# Minibinder mutations at the PurS interface

The target is phosphoribosylformylglycinamidine synthase subunit PurS from Synechococcales: MPRYQARVLVHLRPSVLDPAGEAARAAASRLGVEGVERLRIGKAVELEVEASDEAEARRNLELLSDRLLANPVIENWTLELTQS

The starting design is a 93-residue minibinder: MTQKEADELYEKGKKEYGFSEIGASILYNAGIVVFFAEELLGVKFSDEVNKKVIDFAMDIVLKNKDDDEYLLNVDLSIRIGIFLFLLEEKEKQ

Predicted complex (target, then binder):
């Protein structure tokens, strides 16, 4: 079976408050890194899957992302998929 | 569990308990994980199992109502834990 490498990037929707991101933004300023106006922290989920073709791999990874890896109420996700 | 029932859990969290969007979303997704597991596994979980799942999520959000940073940090773990619990419940059938 073909093997695929995937990265699912999960991040909060813009309207959702990110307390850790705000704390990091404030810390950046205190460290002397100026000009950071908006800092948002997300998750990168890296995985490998075997599937008969790219379409099957994409369907399975989209299901996993939408139903488990991301909270669809407060988060968006994107999928990067490449064949190994 | 149905999509409508999960939507009602979100509204209950917001309206009855004053949960943040994050807290209410955790309660919503507890229902969604049951709905997803039922479709994936081809089973229907009992009302008792549904109640255990919802109570588990509710307890965590209630205890941490004012701590969205913590809730964000544990959000995925809650869903994983629920799914594993549901797998065990299926194996009992």
């Amino acid at each position: 079976m073909p093997r695929y490498q995937a990265r699912v990037l999960v991040h909060l929707r813009p309207s959702v408050l990110d307390p850790a991101g705000e704390a990091a933004r404030a810390a950046a300023s205190r460290l002397g890194v100026e000009g950071v106006e908006r800092l948002r922290i997300g998750k990168a989920v890296e995985l490998e899957v075997e599937a008969s073709d790219e379409a099957e791999a994409r369907r399975n990874l989209e299901l996993l992302s939408d139903r488990l890896l991301a909270n669809p109420v407060i988060e968006n996700w994107t999928l990067e998929l490449t064949q190994s | 569990m149905t999509q409508k029932e999960a939507d009602e859990l979100y509204e209950k969290g917001k309206k009855e308990y004053g949960f943040s969007e994050i807290g209410a979303s955790i309660l919503y997704n507890a229902g969604i994980v049951v709905f997803f597991a039922e479709e994936l596994l081809g089973v229907k979980f009992s009302d008792e199992v549904n109640k255990k799942v919802i109570d588990f999520a509710m307890d965590i959000v209630l205890k941490n109502k004012d701590d969205d940073e913590y809730l964000l940090n544990v959000d995925l773990s809650i869903r994983i834990g629920i799914f594993l619990f549901l797998l065990e419940e299926k194996e009992k059938q």

The site centres on the target loop from A70 to I74. Binder helix 2 lies along this loop and reaches target L63 and R67 in the preceding helix. Binder helix 4 meets target L12, L68 and L69, and both helices contact target N71. All structures and binding effects here are computed, with nothing measured in the lab.

## Helices 2 and 4 around target P19 and N71

The first round makes the binder mutation E69D in helix 4, and predicted binding is about unchanged. The glutamate only grazes target P19 and A20. The shorter aspartate rests against P19, while binder L76 loses contact with target L68. The starting design remains the best design so far.

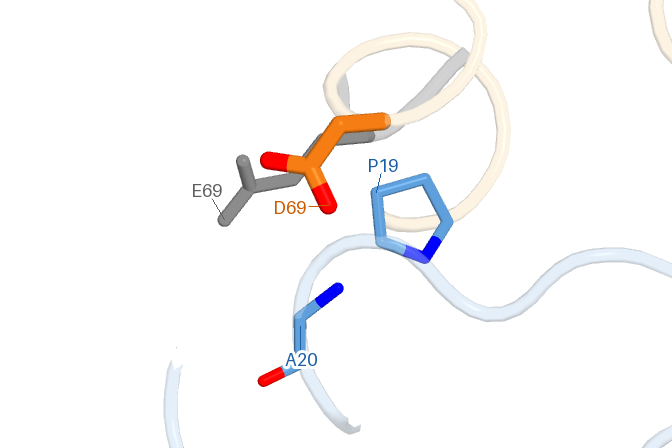
E69D beside target P19 and A20, with the old side chain gray, the new one orange and target residues blue. Only one of the repeated predictions is pictured each time, with dashes for its possible hydrogen bonds; the text goes by what most predictions agree on, which may be fewer bonds.

S25D, in helix 2, is predicted to bind far worse. The serine hydrogen-bonds to target N71 and sits against V73, whereas the aspartate variant cannot be placed reliably on the target. A larger, charged group may be hard to accommodate so close to the loop.

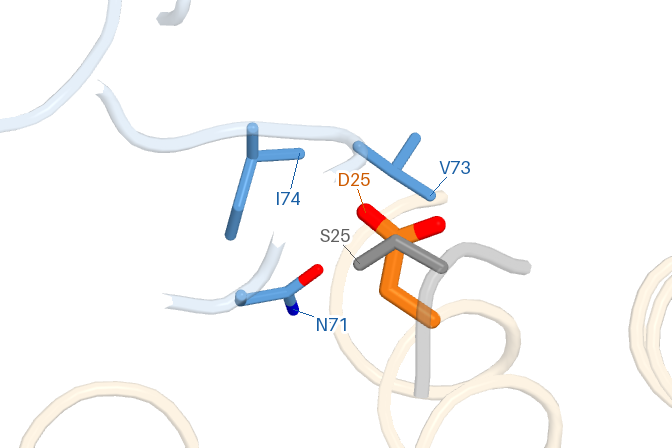
S25D with target N71, V73 and I74.

One turn along helix 2, N29A comes out far ahead in the prediction and is carried forward. The asparagine hydrogen-bonds to target N71, while alanine hardly reaches N71 or P72. In exchange, binder S25 gains a backbone hydrogen bond to target N71, binder Y28 meets target P72, and binder L76 meets target K43. Binder R79 also no longer lies near the like charge of K43. The smaller side chain probably lets the helix settle more favorably against the loop.

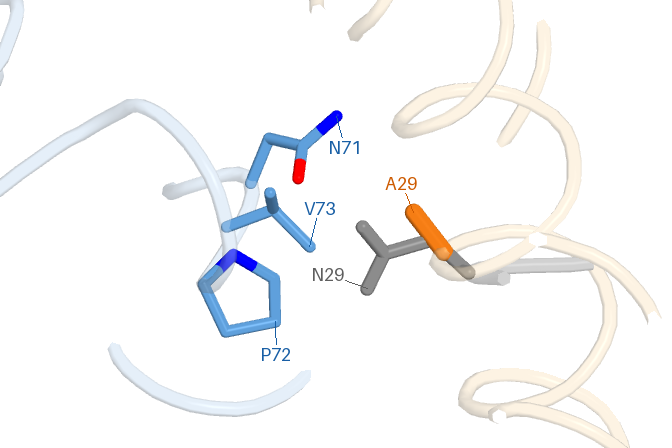
N29A with target N71, P72 and V73.

At the same position, A29D has a negative predicted effect, so alanine stays. Aspartate makes fuller contact with target N71, but the neighboring contacts gained with alanine disappear and binder R79 is again near target K43. This supports the idea that position 29 needs to leave room.

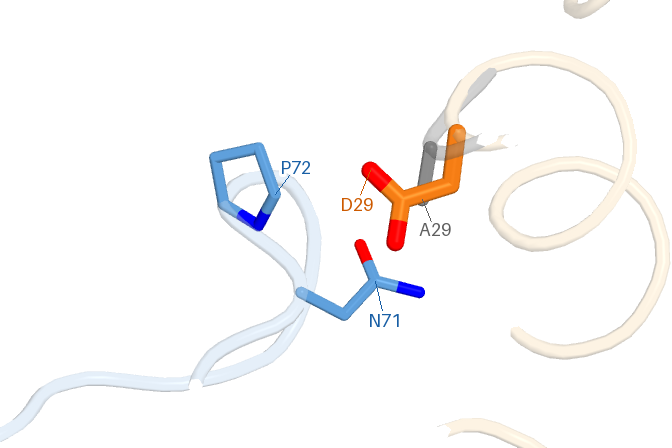
A29D with target N71 and P72.

S25F is predicted to destabilize the complex severely. Serine now bonds to target N71 through both side-chain and backbone contacts, and no dependable arrangement emerges with phenylalanine. The ring lacks the hydroxyl and is probably too bulky.

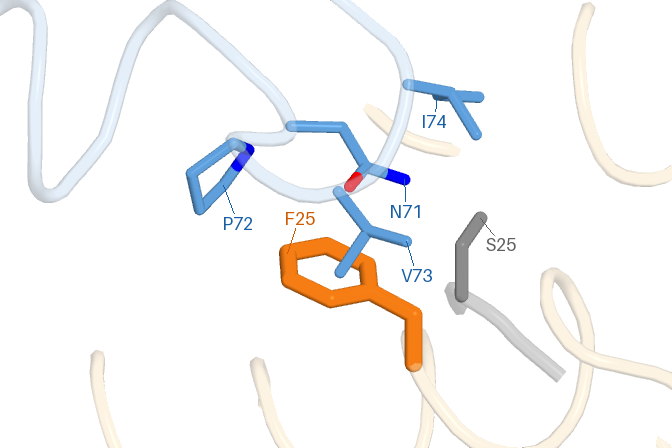
S25F with target N71, P72, V73 and I74.

In helix 4, D75R falls far behind in the prediction. The aspartate lies against target N71 and hydrogen-bonds to it, despite the nearby negative charge of target E75. Arginine could in principle complement that charge, yet it leaves the binder's placement uncertain. The short hydrogen-bond acceptor seems to matter more than the repulsion.

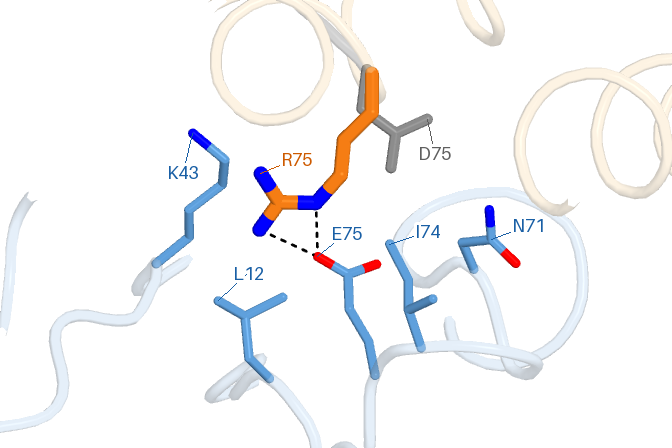
D75R with target L12, K43, N71, I74 and E75.

E69A makes essentially no difference to predicted binding and is not kept. In the best design so far, the glutamate rests on target P19 and A20, which alanine only brushes. Together with E69D, this suggests that the contact contributes little.

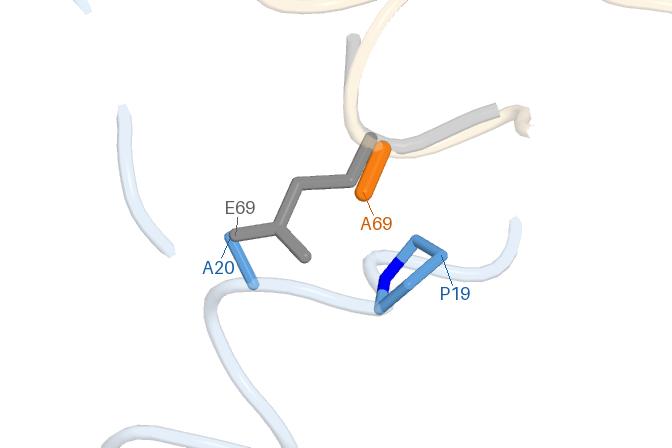
E69A with target P19 and A20.

## Helix 4 at target L12 and L69, and the neighboring helix 2

The predicted effect of R79K, in helix 4, is strongly negative. Arginine hydrogen-bonds to the backbone of target L68 and L69 and leans on L68 and N71. Lysine preserves the charge but gives no trustworthy model of the complex. The backbone at the end of this target helix probably needs the reach and multiple donors of arginine's guanidinium group.

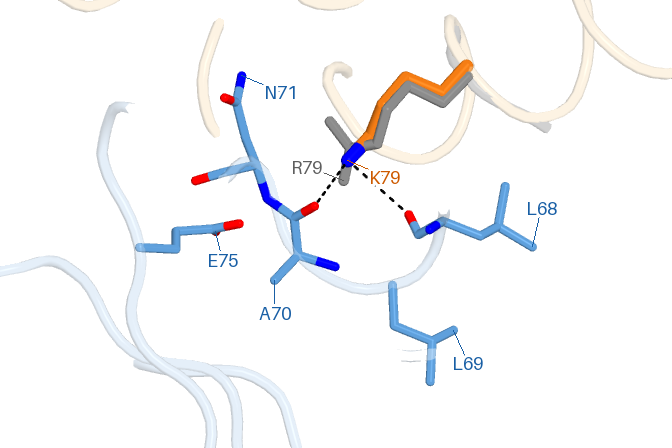
R79K with target L68, L69, A70, N71 and E75.

With I32A in helix 2, the design is predicted to bind better and becomes the best design so far. Neither residue makes a lasting contact with the target, and the only accompanying change is that binder R79 stops leaning on target L68. The contacts do not explain the gain.

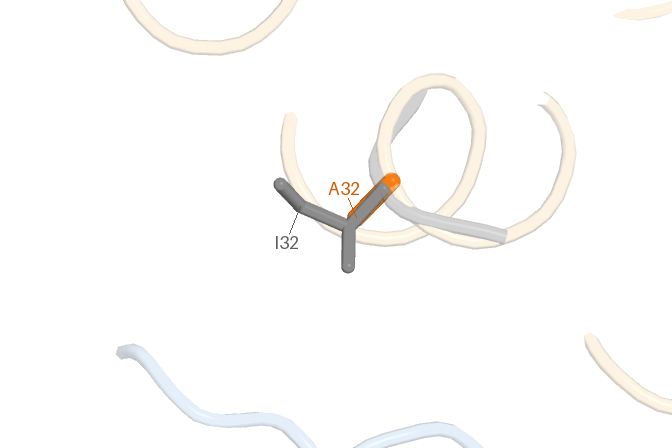
I32A, with no target residue near enough to be drawn.

L76Y, in helix 4, is predicted to bind much worse. Leucine touches target K43 and L69, and tyrosine keeps only L69. Binder F35 and F36 gain contacts with target R67 and L64 respectively, but binder R79 ends up near the positive charge of target K43. The larger ring may shift the binder into a less favorable position.

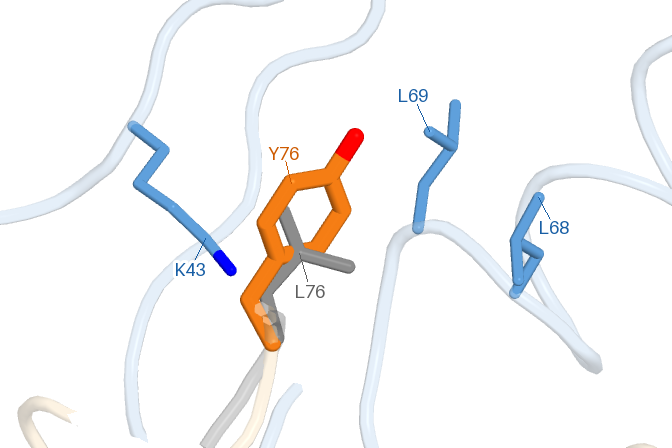
L76Y with target K43, L68 and L69.

A turn earlier in that helix, L72A comes out far behind in the prediction. Leucine makes a hydrophobic contact with target L12 that alanine cannot maintain. New contacts from binder I22 to target I74 and from binder R79 to target L68 apparently fail to make up for it.

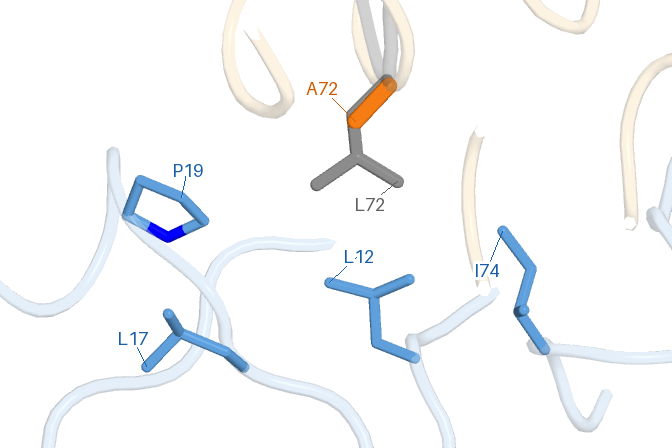
L72A with target L12, L17, P19 and I74.

R79Y is predicted to destabilize the complex greatly. Where arginine bonds to the backbone of target L68 and L69, tyrosine yields no clear binding geometry. A rigid ring with a hydroxyl is likely a poor substitute for those donors.

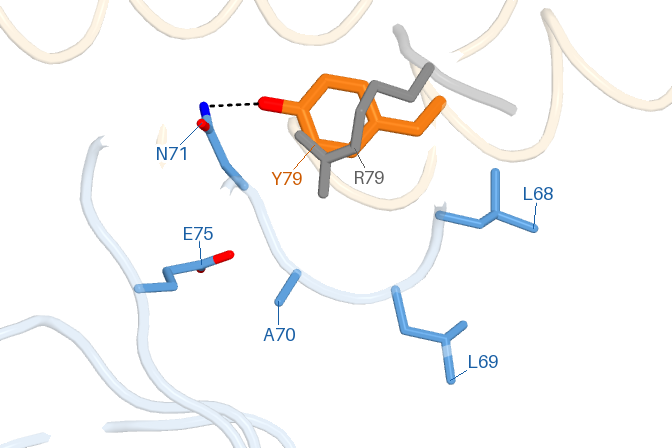
R79Y with target L68, L69, A70, N71 and E75.

## The surface around target I74 and E75

E21L, in helix 2, has a positive predicted effect and joins N29A and I32A in the best design so far. The glutamate forms a salt bridge with target R13 in the starting design, but by this round it only lies against target I74. Leucine keeps that contact, and its nonpolar side chain plausibly suits an isoleucine partner better.

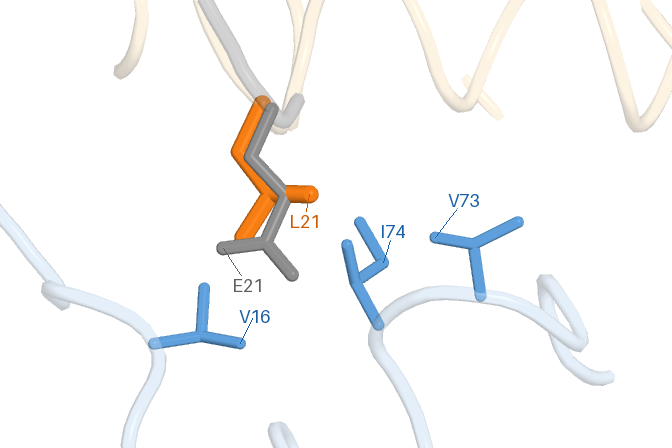
E21L with target V16, V73 and I74.

The charge reversal R79E is predicted to bind far worse. The hydrogen bonds to target L68 and L69 and the contact with N71 all vanish, leaving glutamate in faint contact with L68. A carboxylate cannot donate hydrogen bonds to backbone carbonyls, which probably accounts for the loss.

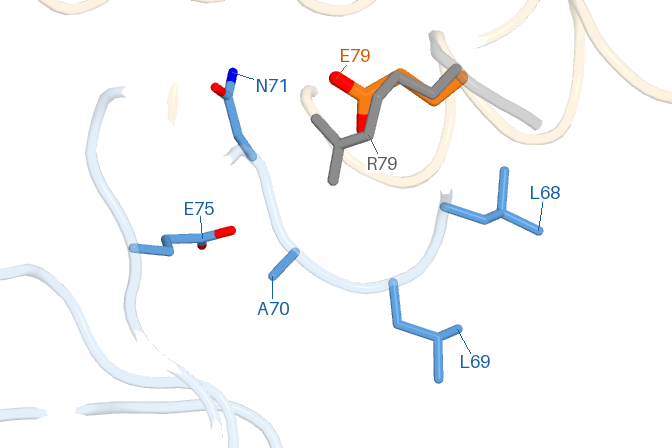
R79E with target L68, L69, A70, N71 and E75.

For L72W, the predicted effect is large and negative. Tryptophan retains leucine's contact with target L12, reaches target I41 and K43, and hydrogen-bonds to target E75, so the contacts alone do not explain the result. Since alanine also fares badly, this position may need a side chain of about leucine's size and shape.

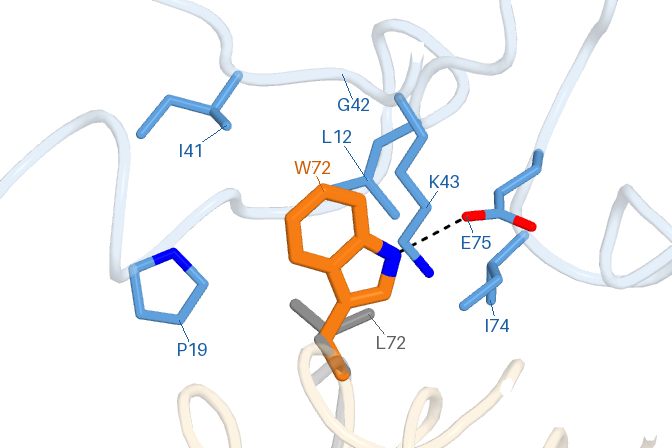
L72W with target residues including L12, I41, K43 and E75.

## Helix 2 from target R67 to the N71 loop

F36D comes out about level in the prediction, and phenylalanine is retained. The ring lies across target L63 and R67. Aspartate gives up L63 but forms a salt bridge with R67, while binder L40 takes over the contact with target L63. These changes may roughly cancel.

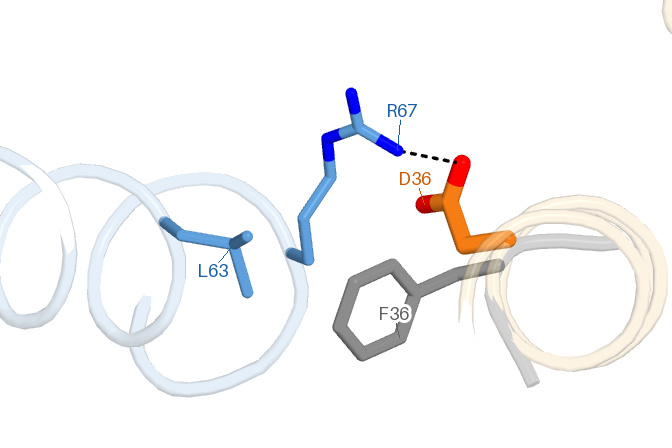
F36D with target L63 and R67.

Farther along helix 2, E39A is predicted to bind worse. Glutamate is only just in contact with target R67, alanine has no stable partner, and binder E69 loses its contact with target A20. The acid may provide a useful attraction to the target arginine even without a salt bridge.

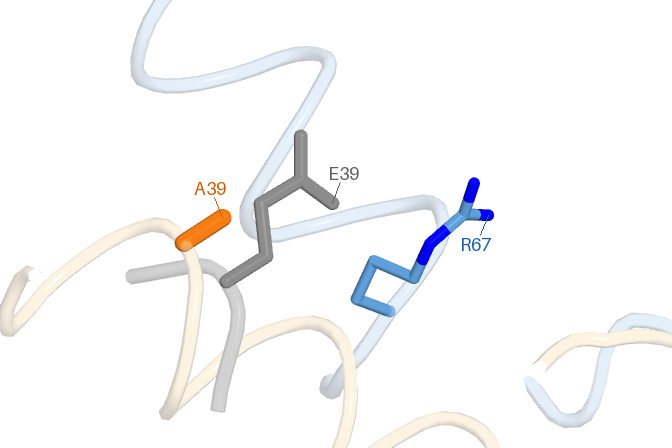
E39A with target R67.

S25H lands far behind in the prediction. Histidine touches target V73 and I74 but loses serine's hydrogen bonds to target N71. Binder L21, I22 and Y28 also lose their contacts with target I74, V16 and P72 respectively. As with aspartate and phenylalanine, the likely problem is a side chain too large for the space.

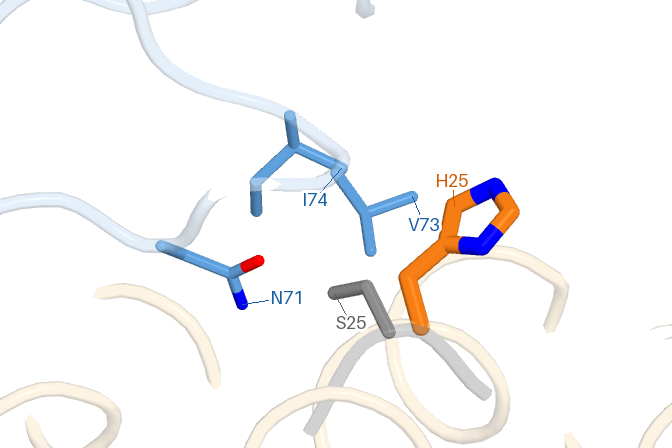
S25H with target N71, V73 and I74.

## The interface as a whole

The best design overall carries E21L, N29A and I32A, and is predicted to bind far better than the start, with a confidently modelled interface.

Its sequence is: MTQKEADELYEKGKKEYGFSLIGASILYAAGAVVFFAEELLGVKFSDEVNKKVIDFAMDIVLKNKDDDEYLLNVDLSIRIGIFLFLLEEKEKQ

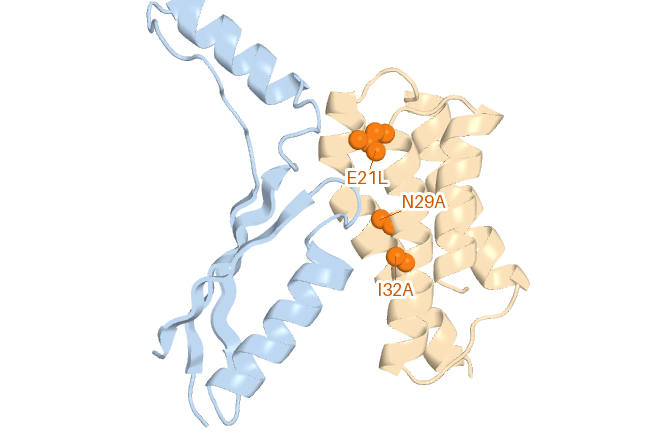
The whole final complex, with the target pale blue, the binder pale orange and side chains that differ from the start as orange spheres.

The predictions favor a binder built around target N71 and the backbone of target L68 and L69. Binder S25 supplies a small hydroxyl, D75 a short acceptor and R79 a guanidinium group. Every replacement tried at these positions is predicted to bind far worse, including lysine for arginine.

Around this polar core, the predictions favor leucine at binder positions 21, 72 and 76, facing target I74, L12 and L69 respectively. They prefer alanine at binder positions 29 and 32, and glutamate over alanine at 39. Binder positions 36 and 69 tolerate the substitutions tried. The changes to avoid are crowding the target loop from binder positions 25 or 29, reversing the charge at 75 or 79, shrinking 72, and placing large aromatic rings at 72 or 76, even when they add contacts.